# Side-chain edits in a nanobody designed against a tRNA-intron endonuclease

The target was a tRNA-intron endonuclease from the TACK group of archaea, possibly represented by a single domain. The site combined a helical surface with neighbouring strands and loops. All structures and outcomes described here were computed, not measured.

Target sequence: MSNPARGVLLGDRVLVWDREDARRLFSDGFFGKPLGVPKPKGPDFDEPLVLDLVEARYLVEEGRLELVDGGGRRIGRADLRNRCRSSDEYFEEKYRVYRDLRNSGYVVSAGIKFGSDFAVYERGPGIDHAPFLVHVLKSGSPVTANYIILAGRLATAVRKKFVLAVVGKRRTRYLEFEWWRP

Starting nanobody sequence: QVQLVESGGGLVQAGGSLRLSCAVSGRTDDTYVMGWFRQAPGKEREFVAGIRLILGTTYVADSAKGRFTISRDNAKNSVYLQMDSLKPEDTALYYCAAAESARGPGLYLPEEYDYWGQGTQVTVSS

The two are predicted to dock like this:
Amino acid sequence: MSNPARGVLLGDRVLVWDREDARRLFSDGFFGKPLGVPKPKGPDFDEPLVLDLVEARYLVEEGRLELVDGGGRRIGRADLRNRCRSSDEYFEEKYRVYRDLRNSGYVVSAGIKFGSDFAVYERGPGIDHAPFLVHVLKSGSPVTANYIILAGRLATAVRKKFVLAVVGKRRTRYLEFEWWRP
Amino acid sequence: QVQLVESGGGLVQAGGSLRLSCAVSGRTDDTYVMGWFRQAPGKEREFVAGIRLILGTTYVADSAKGRFTISRDNAKNSVYLQMDSLKPEDTALYYCAAAESARGPGLYLPEEYDYWGQGTQVTVSS
């Protein structure tokens, strides 16, 4: 049983200052990004690791991360869940998808630069290709034809697959979109 | 409990084809990975093919690449192994298996799978 990494929650981000903790989290699943290093060459960075809330919550629930606030006070699971919900109306749906993809064996990262909620890899960014761009919707939420067309074009432009994850009460449905006769 | 029932095995001549089916029943809410394994007499159980169910990513052992294909049919709750260009060394008892998680190389490891079928015999004659 290894000790969990220690992170400091600052706003909607978590900083992991300890070099060995940061490197271990990054090398064992590509969690987070080294501060100020958009494309690290490997796990031998010296910078603190920056985690978003979805990553932090997953790692806490797996027993791989413990959190304190800026004053050093421990942040428990219930408080973390409340902060997550306050940060994003649809956080729970996004977290459900994140957890399921991680538990299935994928590497999951933020998809904001691709206009999606997540970018999903088999092995990790910089290692494999044809990742999925996953957009998370709550069941019953409307989506327009223009949204589908735009998301599809953005995914095609970066040679990635467009997936909608529709989160219902009991299950999540994944819909992959492909251009017919490209 | 998750239950797995294989079918489709049998006797076939070298160069022939078979399609194995794995019917999945029971509580499947947290089953994320399925795989096919085989065990020849006197050998350990070995990975043949696997699929991560959420996004459908497939994996095939080097010995079967280009010959075997794993697929699924969510409407029928079934996973398939299409075996083409069969060789006598493919003769084995074939097992369907399911796991709640099989991160990284764990997908290839039989000990990472929680549920197993009884197996279906494939015999390839020369």
């Amino acid at each position: 049983m290894s000790n969990p990494a220690r992170g400091v929650l600052l706003g909607d981000r978590v900083l992991v200052w300890d070099r060995e903790d940061a490197r271990r989290l990054f090398s064992d699943g590509f969690f987070g990004k080294p501060l100020g290093v958009p494309k690290p060459k490997g796990p031998d960075f010296d910078e603190p690791l920056v985690l978003d809330l979805v990553e932090a919550r997953y790692l806490v629930e797996e027993g791989r991360l413990e959190l304190v606030d800026g004053g050093g006070r421990r942040i428990g699971r219930a408080d973390l869940r409340n902060r997550c919900r306050s940060s994003d109306e649809y956080f729970e749906e996004k977290y459900r998808v994140y957890r399921d993809l991680r538990n299935s064996g994928y590497v999951v990262s933020a998809g904001i630069k691709f206009g999606s909620d997540f970018a999903v890899y088999e092995r990790g960014p910089g290692i494999d290709h044809a990742p999925f761009l996953v957009h998370v919707l709550k069941s019953g939420s409307p989506v327009t034809a223009n949204y589908i067309i735009l998301a599809g074009r953005l995914a095609t432009a970066v040679r990635k697959k467009f997936v909608l994850a529709v989160v219902g009460k009991r299950r999540t449905r994944y819909l992959e979109f492909e251009w017919w006769r490209p | 409990q998750v239950q797995l029932v294989e079918s489709g095995g049998g006797l076939v001549q070298a160069g022939g084809s078979l399609r194995l089916s794995c019917a999945v029943s029971g509580r499947t809410d947290d089953t994320y990975v399925m795989g096919w394994f085989r065990q020849a007499p006197g050998k350990e159980r070995e990975f043949v093919a696997g699929i991560r169910l959420i996004l459908g990513t497939t994996y095939v052992a080097d010995s079967a690449k280009g010959r075997f294909t794993i697929s699924r049919d969510n409407a029928k709750n079934s996973v398939y192994l299409q075996m083409d260009s069969l060789k006598p060394e493919d003769t084995a008892l074939y097992y369907c298996a399911a796991a709640e998680s099989a991160r990284g190389p764990g997908l290839y490891l039989p000990e990472e799978y929680d549920y197993w079928g009884q197996g279906t015999q494939v015999t390839v004659s020369s």

Residues were numbered sequentially along each chain, without an antibody scheme. On the target, the site included helical Glu62 and Asp100 to Ser104, loop residues Arg64, Gly105, Tyr106 and Glu122, and strand residues Val120, Phe132, Val163 and Tyr174. Each variant was made by editing the best binder so far, called the baseline, and was compared with it.

## 1. Ile54→Trp

Introducing Ile54→Trp in CDR2 gave looser predicted binding. The isoleucine had rested against target Asp100, Leu101 and Tyr174, whereas the tryptophan variant could not be placed reliably. The indole ring may have been too large for a space that accommodated a compact, branched side chain. The starting design remained the baseline.

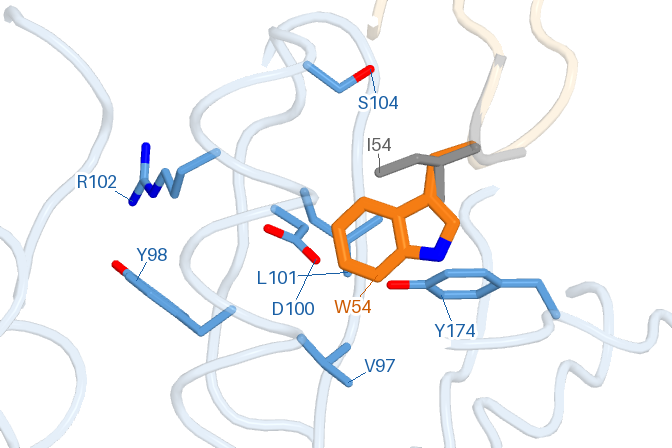
Ile54→Trp superposed on the baseline pose near target Asp100, Leu101 and Tyr174, with the old side chain gray, the new one orange and target residues blue. Throughout, dashed lines are the polar contacts of just the one model drawn; a bond that most other predictions lack is treated as absent in the text.

## 2. Arg52→Lys and Pro110→Ala

For Arg52→Lys in CDR2 with Pro110→Ala in CDR3, the prediction was improved binding. Lysine preserved the arginine's hydrogen bond to the backbone of target Ser104 and its contact with Tyr106, but no longer lay against Gly105. Binder position 110 made no consistent contact as either residue. The contacts did not explain the gain, and neither edit was tested alone. Both were carried forward.

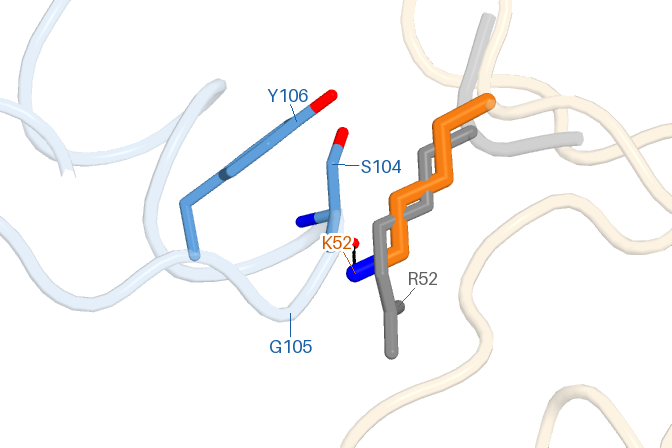
Arg52→Lys beside target Ser104, Gly105 and Tyr106.

## 3. Ser101→Arg

Ser101→Arg in CDR3 was expected to raise affinity. Serine had hydrogen-bonded to the backbone of target Asn103, while arginine lay against that residue and formed a salt bridge with target Glu62. A long, positive side chain reaching this carboxylate plausibly accounted for the gain.

Elsewhere, binder Tyr32 gained a hydrogen bond to target Asp100 and packing against Asp100 and Asn103. Binder Thr31 and Ile54 lost contact with target Asp100 and Leu101, respectively, and binder Lys52 lost its hydrogen bond to target Ser104. The edit was retained.

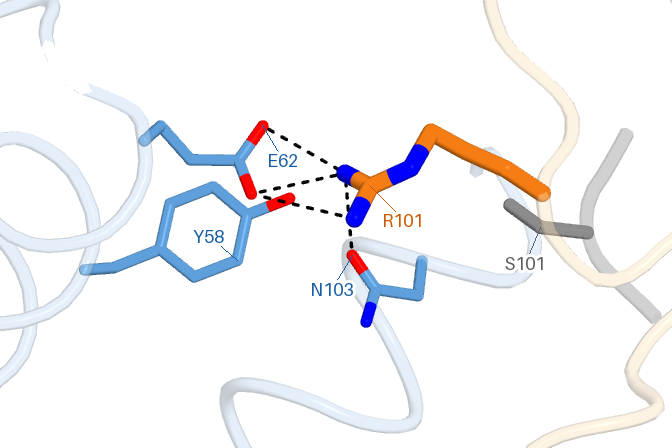
Ser101→Arg with target Tyr58, Glu62 and Asn103.

## 4. Leu55→Phe and Arg101→Glu

Leu55→Phe in CDR2 with Arg101→Glu in CDR3 amounted to a large predicted setback. No dependable binding geometry emerged. Binder Leu55 had occupied a hydrophobic patch formed by target Leu101, Tyr106, Phe132 and Tyr174, which a phenyl ring might have crowded. Glutamate, in turn, could not maintain the salt bridge and might have repelled target Glu62. Either edit could have been responsible, and both were discarded.

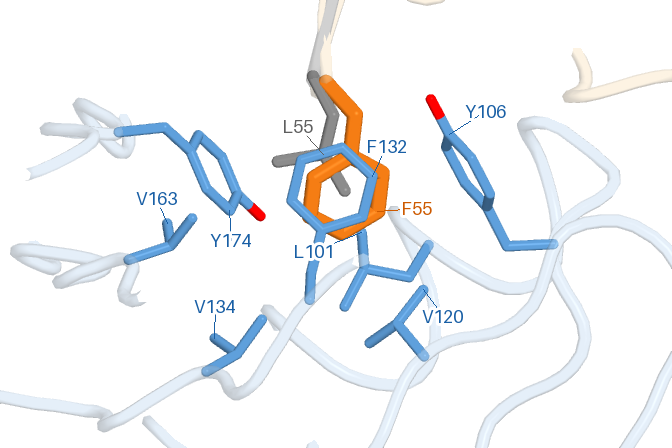
Leu55→Phe superposed on the baseline pose among target Leu101, Tyr106, Phe132 and Tyr174.

## 5. Leu55→Asp and Arg101→Ser

Modelled binding by the variant carrying Leu55→Asp and Arg101→Ser fell far behind that of the baseline. Its position on the target was uncertain. Aspartate would have brought a charge into the hydrophobic patch, where shedding water is costly, and serine removed the charged partner of target Glu62. Earlier designs had docked with serine here, which pointed toward the aspartate without isolating it. The baseline was unchanged.

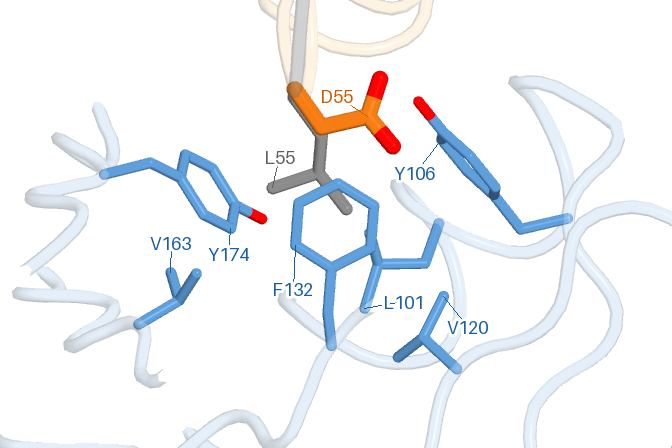
Leu55→Asp superposed on the baseline pose near target Leu101, Val120, Phe132 and Val163.

## 6. Tyr32→Trp and Leu55→Gly

When Tyr32→Trp in CDR1 and Leu55→Gly in CDR2 were introduced, predicted binding became much looser. No reliable complex was obtained. Binder Tyr32 had hydrogen-bonded to target Asp100 and lain along Asp100, Asn103 and Ser104, where tryptophan may have fitted poorly. Glycine would have left the hydrophobic patch unfilled and made CDR2 more flexible. These effects could not be separated, and neither edit was kept.

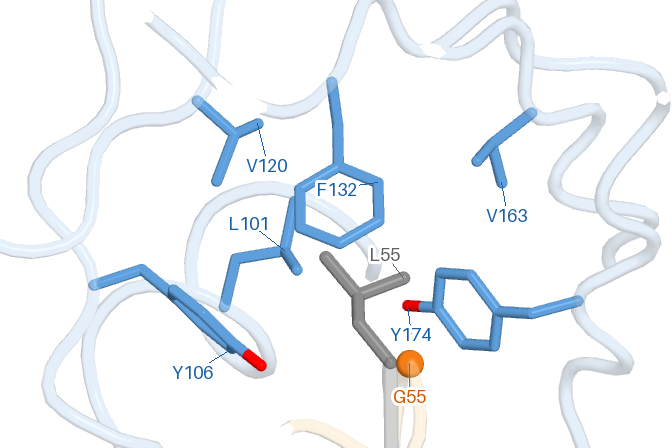
Leu55→Gly superposed on the baseline pose beside target Leu101, Tyr106, Phe132 and Tyr174.

## 7. Ile54→Arg

The computed result for Ile54→Arg was severely impaired binding. In the baseline, the isoleucine touched target Asp100 and Tyr174, but the variant had no well-defined placement, despite the possibility of pairing with that aspartate. Together with the tryptophan result, this suggested that the position suited a compact hydrophobic residue. Isoleucine was retained.

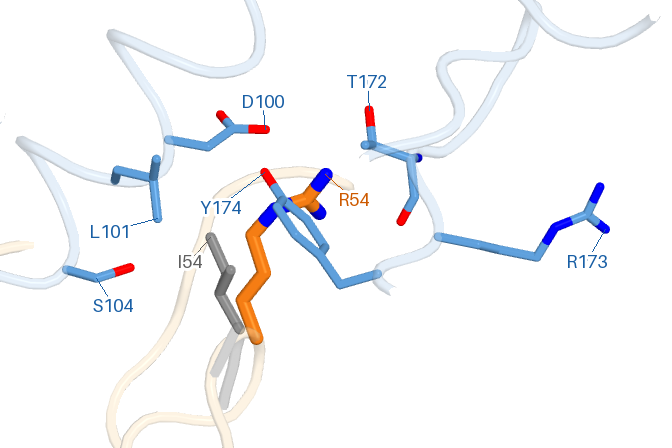
Ile54→Arg superposed on the baseline pose near target Asp100, Leu101 and Tyr174.

## 8. Lys52→Pro

Lys52→Pro was expected to lower affinity sharply. The baseline lysine lay against target Ser104 and Tyr106 and hydrogen-bonded to the backbone of Gly105. Proline kept only the Tyr106 contact, and binder Tyr32 also parted from target Ser104. Proline has no hydrogen-bond donor and restricts the backbone, either of which could have contributed. The edit was dropped.

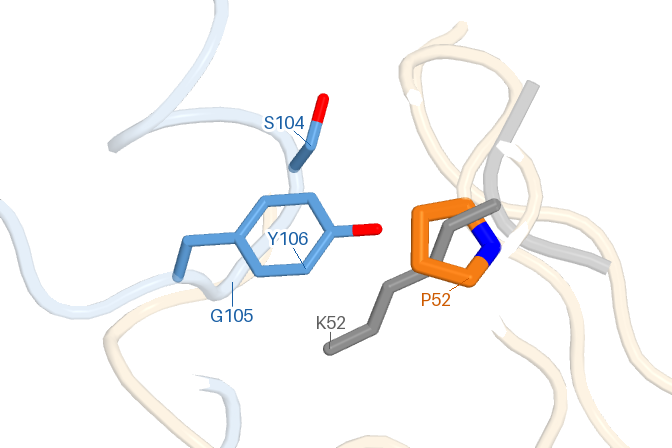
Lys52→Pro beside target Ser104, Gly105 and Tyr106.

## 9. Tyr32→Phe

Tyr32→Phe was predicted to be a roughly neutral change. Lacking the hydroxyl, the residue lost its hydrogen bond to target Asp100, and it no longer touched the target consistently. Binder Thr31, however, gained contact with target Asp100 and a hydrogen bond from its own backbone to target Ser104, while binder Ile54 regained target Leu101. These adjustments may have offset the loss. The baseline kept its tyrosine.

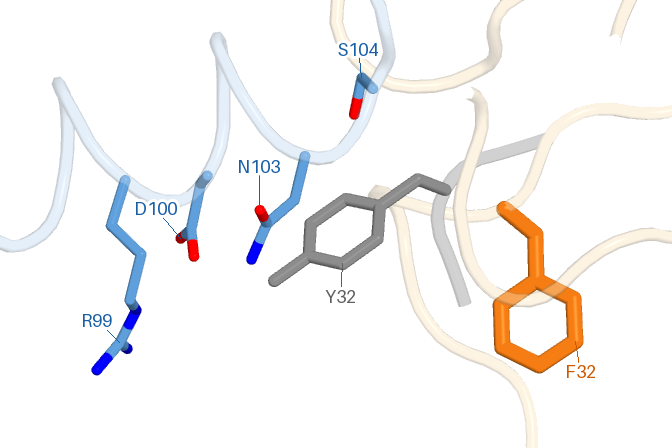
Tyr32→Phe with target Arg99, Asp100, Asn103 and Ser104.

## 10. Thr57→Tyr and Arg101→His

With Thr57→Tyr in CDR2 and Arg101→His in CDR3, computed binding trailed that of the baseline. The new tyrosine still touched target Tyr106 and Glu122 but lacked the threonine's hydrogen bond to Tyr106. Histidine stayed against target Asn103 and replaced the salt bridge with hydrogen bonds to Glu62 and Asn103.

The backbone of binder Ile54 gained a hydrogen bond to target Tyr106, while binder Leu55 lost contact with target Leu101. A largely uncharged histidine was probably a poorer partner for glutamate, although the CDR2 changes could also have mattered. Neither edit was adopted.

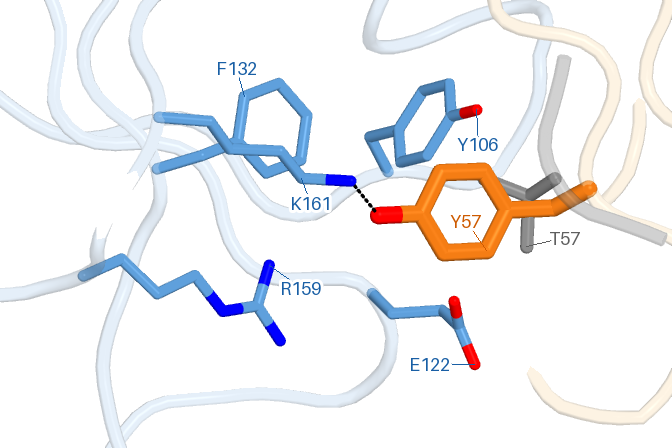
Thr57→Tyr near target Tyr106, Glu122 and Phe132.

## 11. Lys52→Asp

Introducing Lys52→Asp led to far looser predicted binding. The variant could not be positioned with confidence. Short and negatively charged, aspartate seemed unable to reproduce either the lysine's hydrogen bond to the backbone of target Gly105 or its packing along Ser104 and Tyr106. As with proline, the result was consistent with a need for a long hydrogen-bond donor. Lysine stayed.

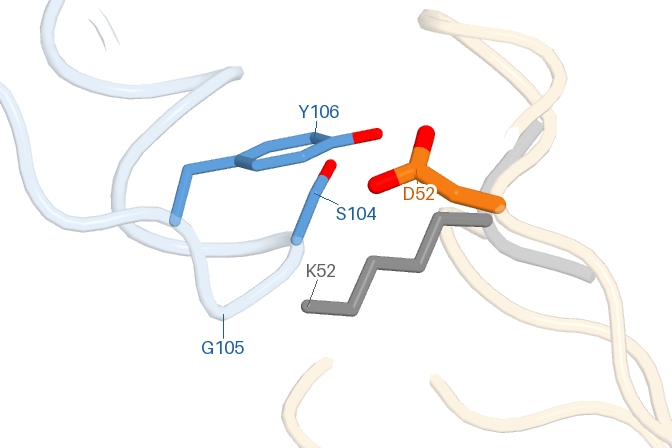
Lys52→Asp superposed on the baseline pose beside target Ser104, Gly105 and Tyr106.

## 12. Arg101→Ser and Arg103→Tyr

For Arg101→Ser and Arg103→Tyr, both in CDR3, the model returned greatly impaired binding. No trustworthy arrangement of the complex was found. Binder Arg103 had sat near the like-charged target Arg64, but any relief from removing that charge came alongside the loss of the salt bridge to target Glu62. Because earlier designs had docked with Ser101, the tyrosine may have added a penalty of its own. Both edits were discarded.

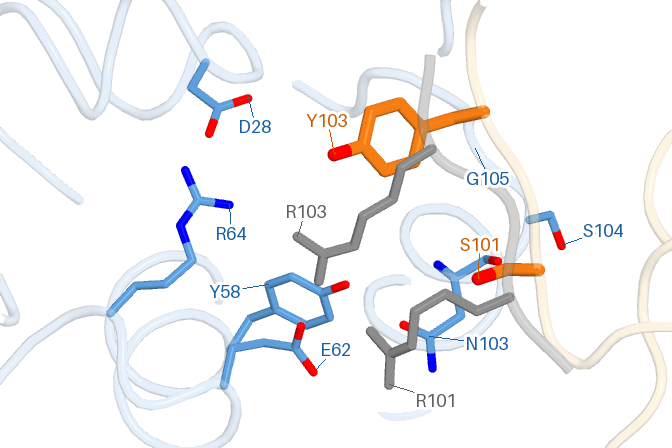
Arg101→Ser and Arg103→Tyr superposed on the baseline pose near target Glu62, Arg64 and Asn103.

## 13. Arg101→Lys

Arg101→Lys was expected to increase affinity. Like arginine, lysine formed a salt bridge with target Glu62 and rested against Asn103. This agreed with a preference for positive charge here, but the unchanged contacts did not reveal why lysine fared better. The variant became the baseline.

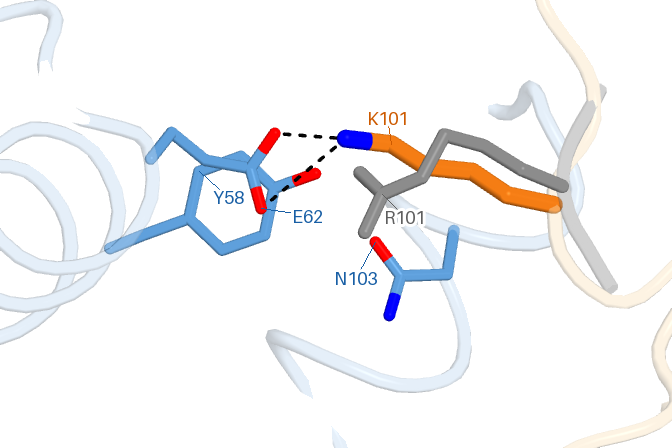
Arg101→Lys with target Tyr58, Glu62 and Asn103.

## 14. Tyr32→Leu and Ala102→Val

Together, Tyr32→Leu in CDR1 and Ala102→Val in CDR3 represented a predicted improvement. Leucine gave up the hydrogen bond to target Asp100 but still lay along Asp100, Asn103 and Ser104. Valine preserved the alanine's backbone-to-backbone hydrogen bond with target Asn103 and its contact with Ser104.

Binder Ile54 and Thr57 gained contacts with target Leu101 and Phe132, respectively, although binder Arg103 came close to the like charge of target Arg64. Closer nonpolar packing may have produced the gain, which could not be assigned to either edit. Both were carried forward.

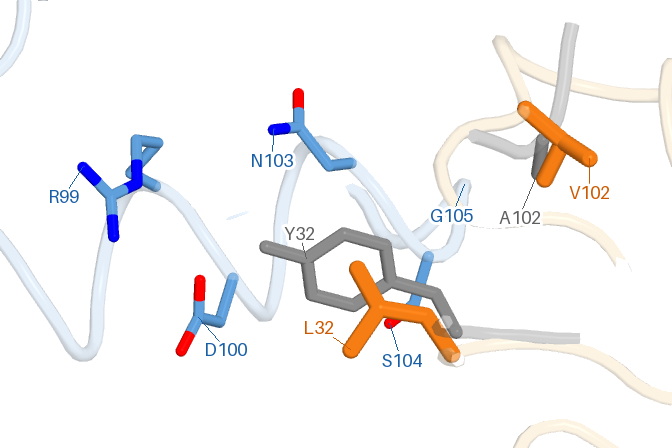
Tyr32→Leu and Ala102→Val beside target Asp100, Asn103 and Ser104.

## 15. Leu32→Tyr and Glu100→His

Predicted binding with Leu32→Tyr in CDR1 and Glu100→His in CDR3 fell short of that of the baseline. Tyrosine restored the hydrogen bond to target Asp100, while binder position 100 only grazed target Asn103 as either residue. Binder Ile54, Thr57 and Arg103 lost their packing against target Leu101, Phe132 and Arg64, respectively. This partial reversal of the preceding gains suggested that leucine let CDR2 sit more closely, though an effect of histidine could not be excluded. Neither edit was kept.

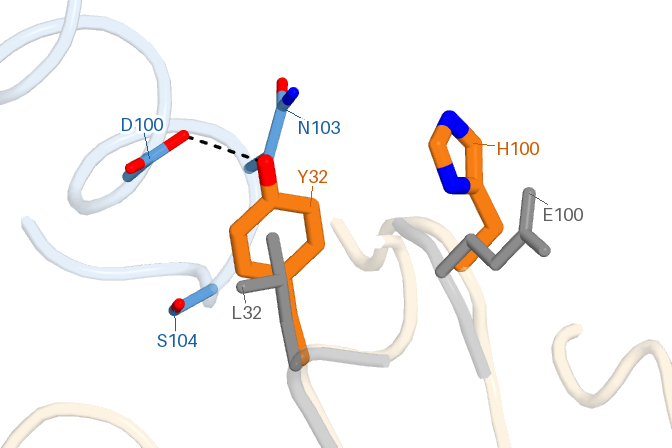
Leu32→Tyr and Glu100→His with target Asp100, Asn103 and Ser104.

## Final design and the target's preferences

Variant 14 was the best design overall, with a confidently modelled interface and far better predicted binding than the start. It carried Tyr32→Leu, Arg52→Lys, Ser101→Lys, Ala102→Val and Pro110→Ala.

Final nanobody sequence: QVQLVESGGGLVQAGGSLRLSCAVSGRTDDTLVMGWFRQAPGKEREFVAGIKLILGTTYVADSAKGRFTISRDNAKNSVYLQMDSLKPEDTALYYCAAAEKVRGPGLYLAEEYDYWGQGTQVTVSS

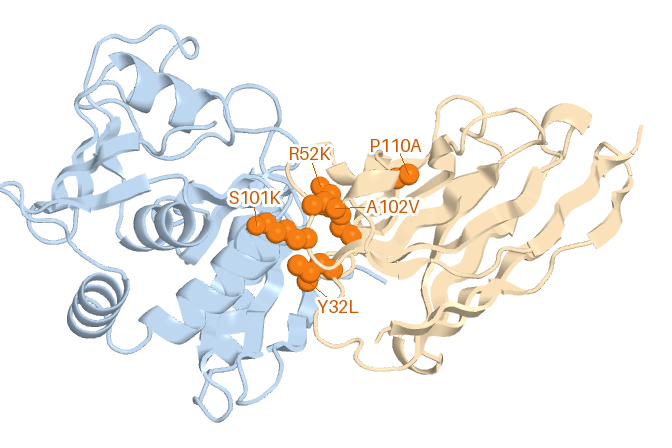
The final complex, with the target pale blue, the binder pale orange and side chains that differ from the start shown as orange spheres.

In CDR2, the predictions favored medium-sized aliphatic residues, with binder Ile54 against target Asp100, Leu101 and Tyr174, and binder Leu55 among target Leu101, Tyr106, Val120, Phe132 and Val163. Beside them, binder Lys52 supplied a long donor to the target backbone at Gly105, and binder Thr57 hydrogen-bonded to target Tyr106. In CDR3, they favored a positive residue at binder position 101, preferably lysine, opposite target Glu62. Binder Leu32 and Val102, favored as a pair, covered the target helix around Asn103 and Ser104, where a hydrogen bond from position 32 appeared dispensable.

The predictions argued against tryptophan or arginine at binder position 54 and proline or aspartate at 52. On the weaker evidence of paired edits, they also disfavored phenylalanine, aspartate or glycine at 55, tyrosine at 57 or 103, and removal or reversal of the positive charge at 101.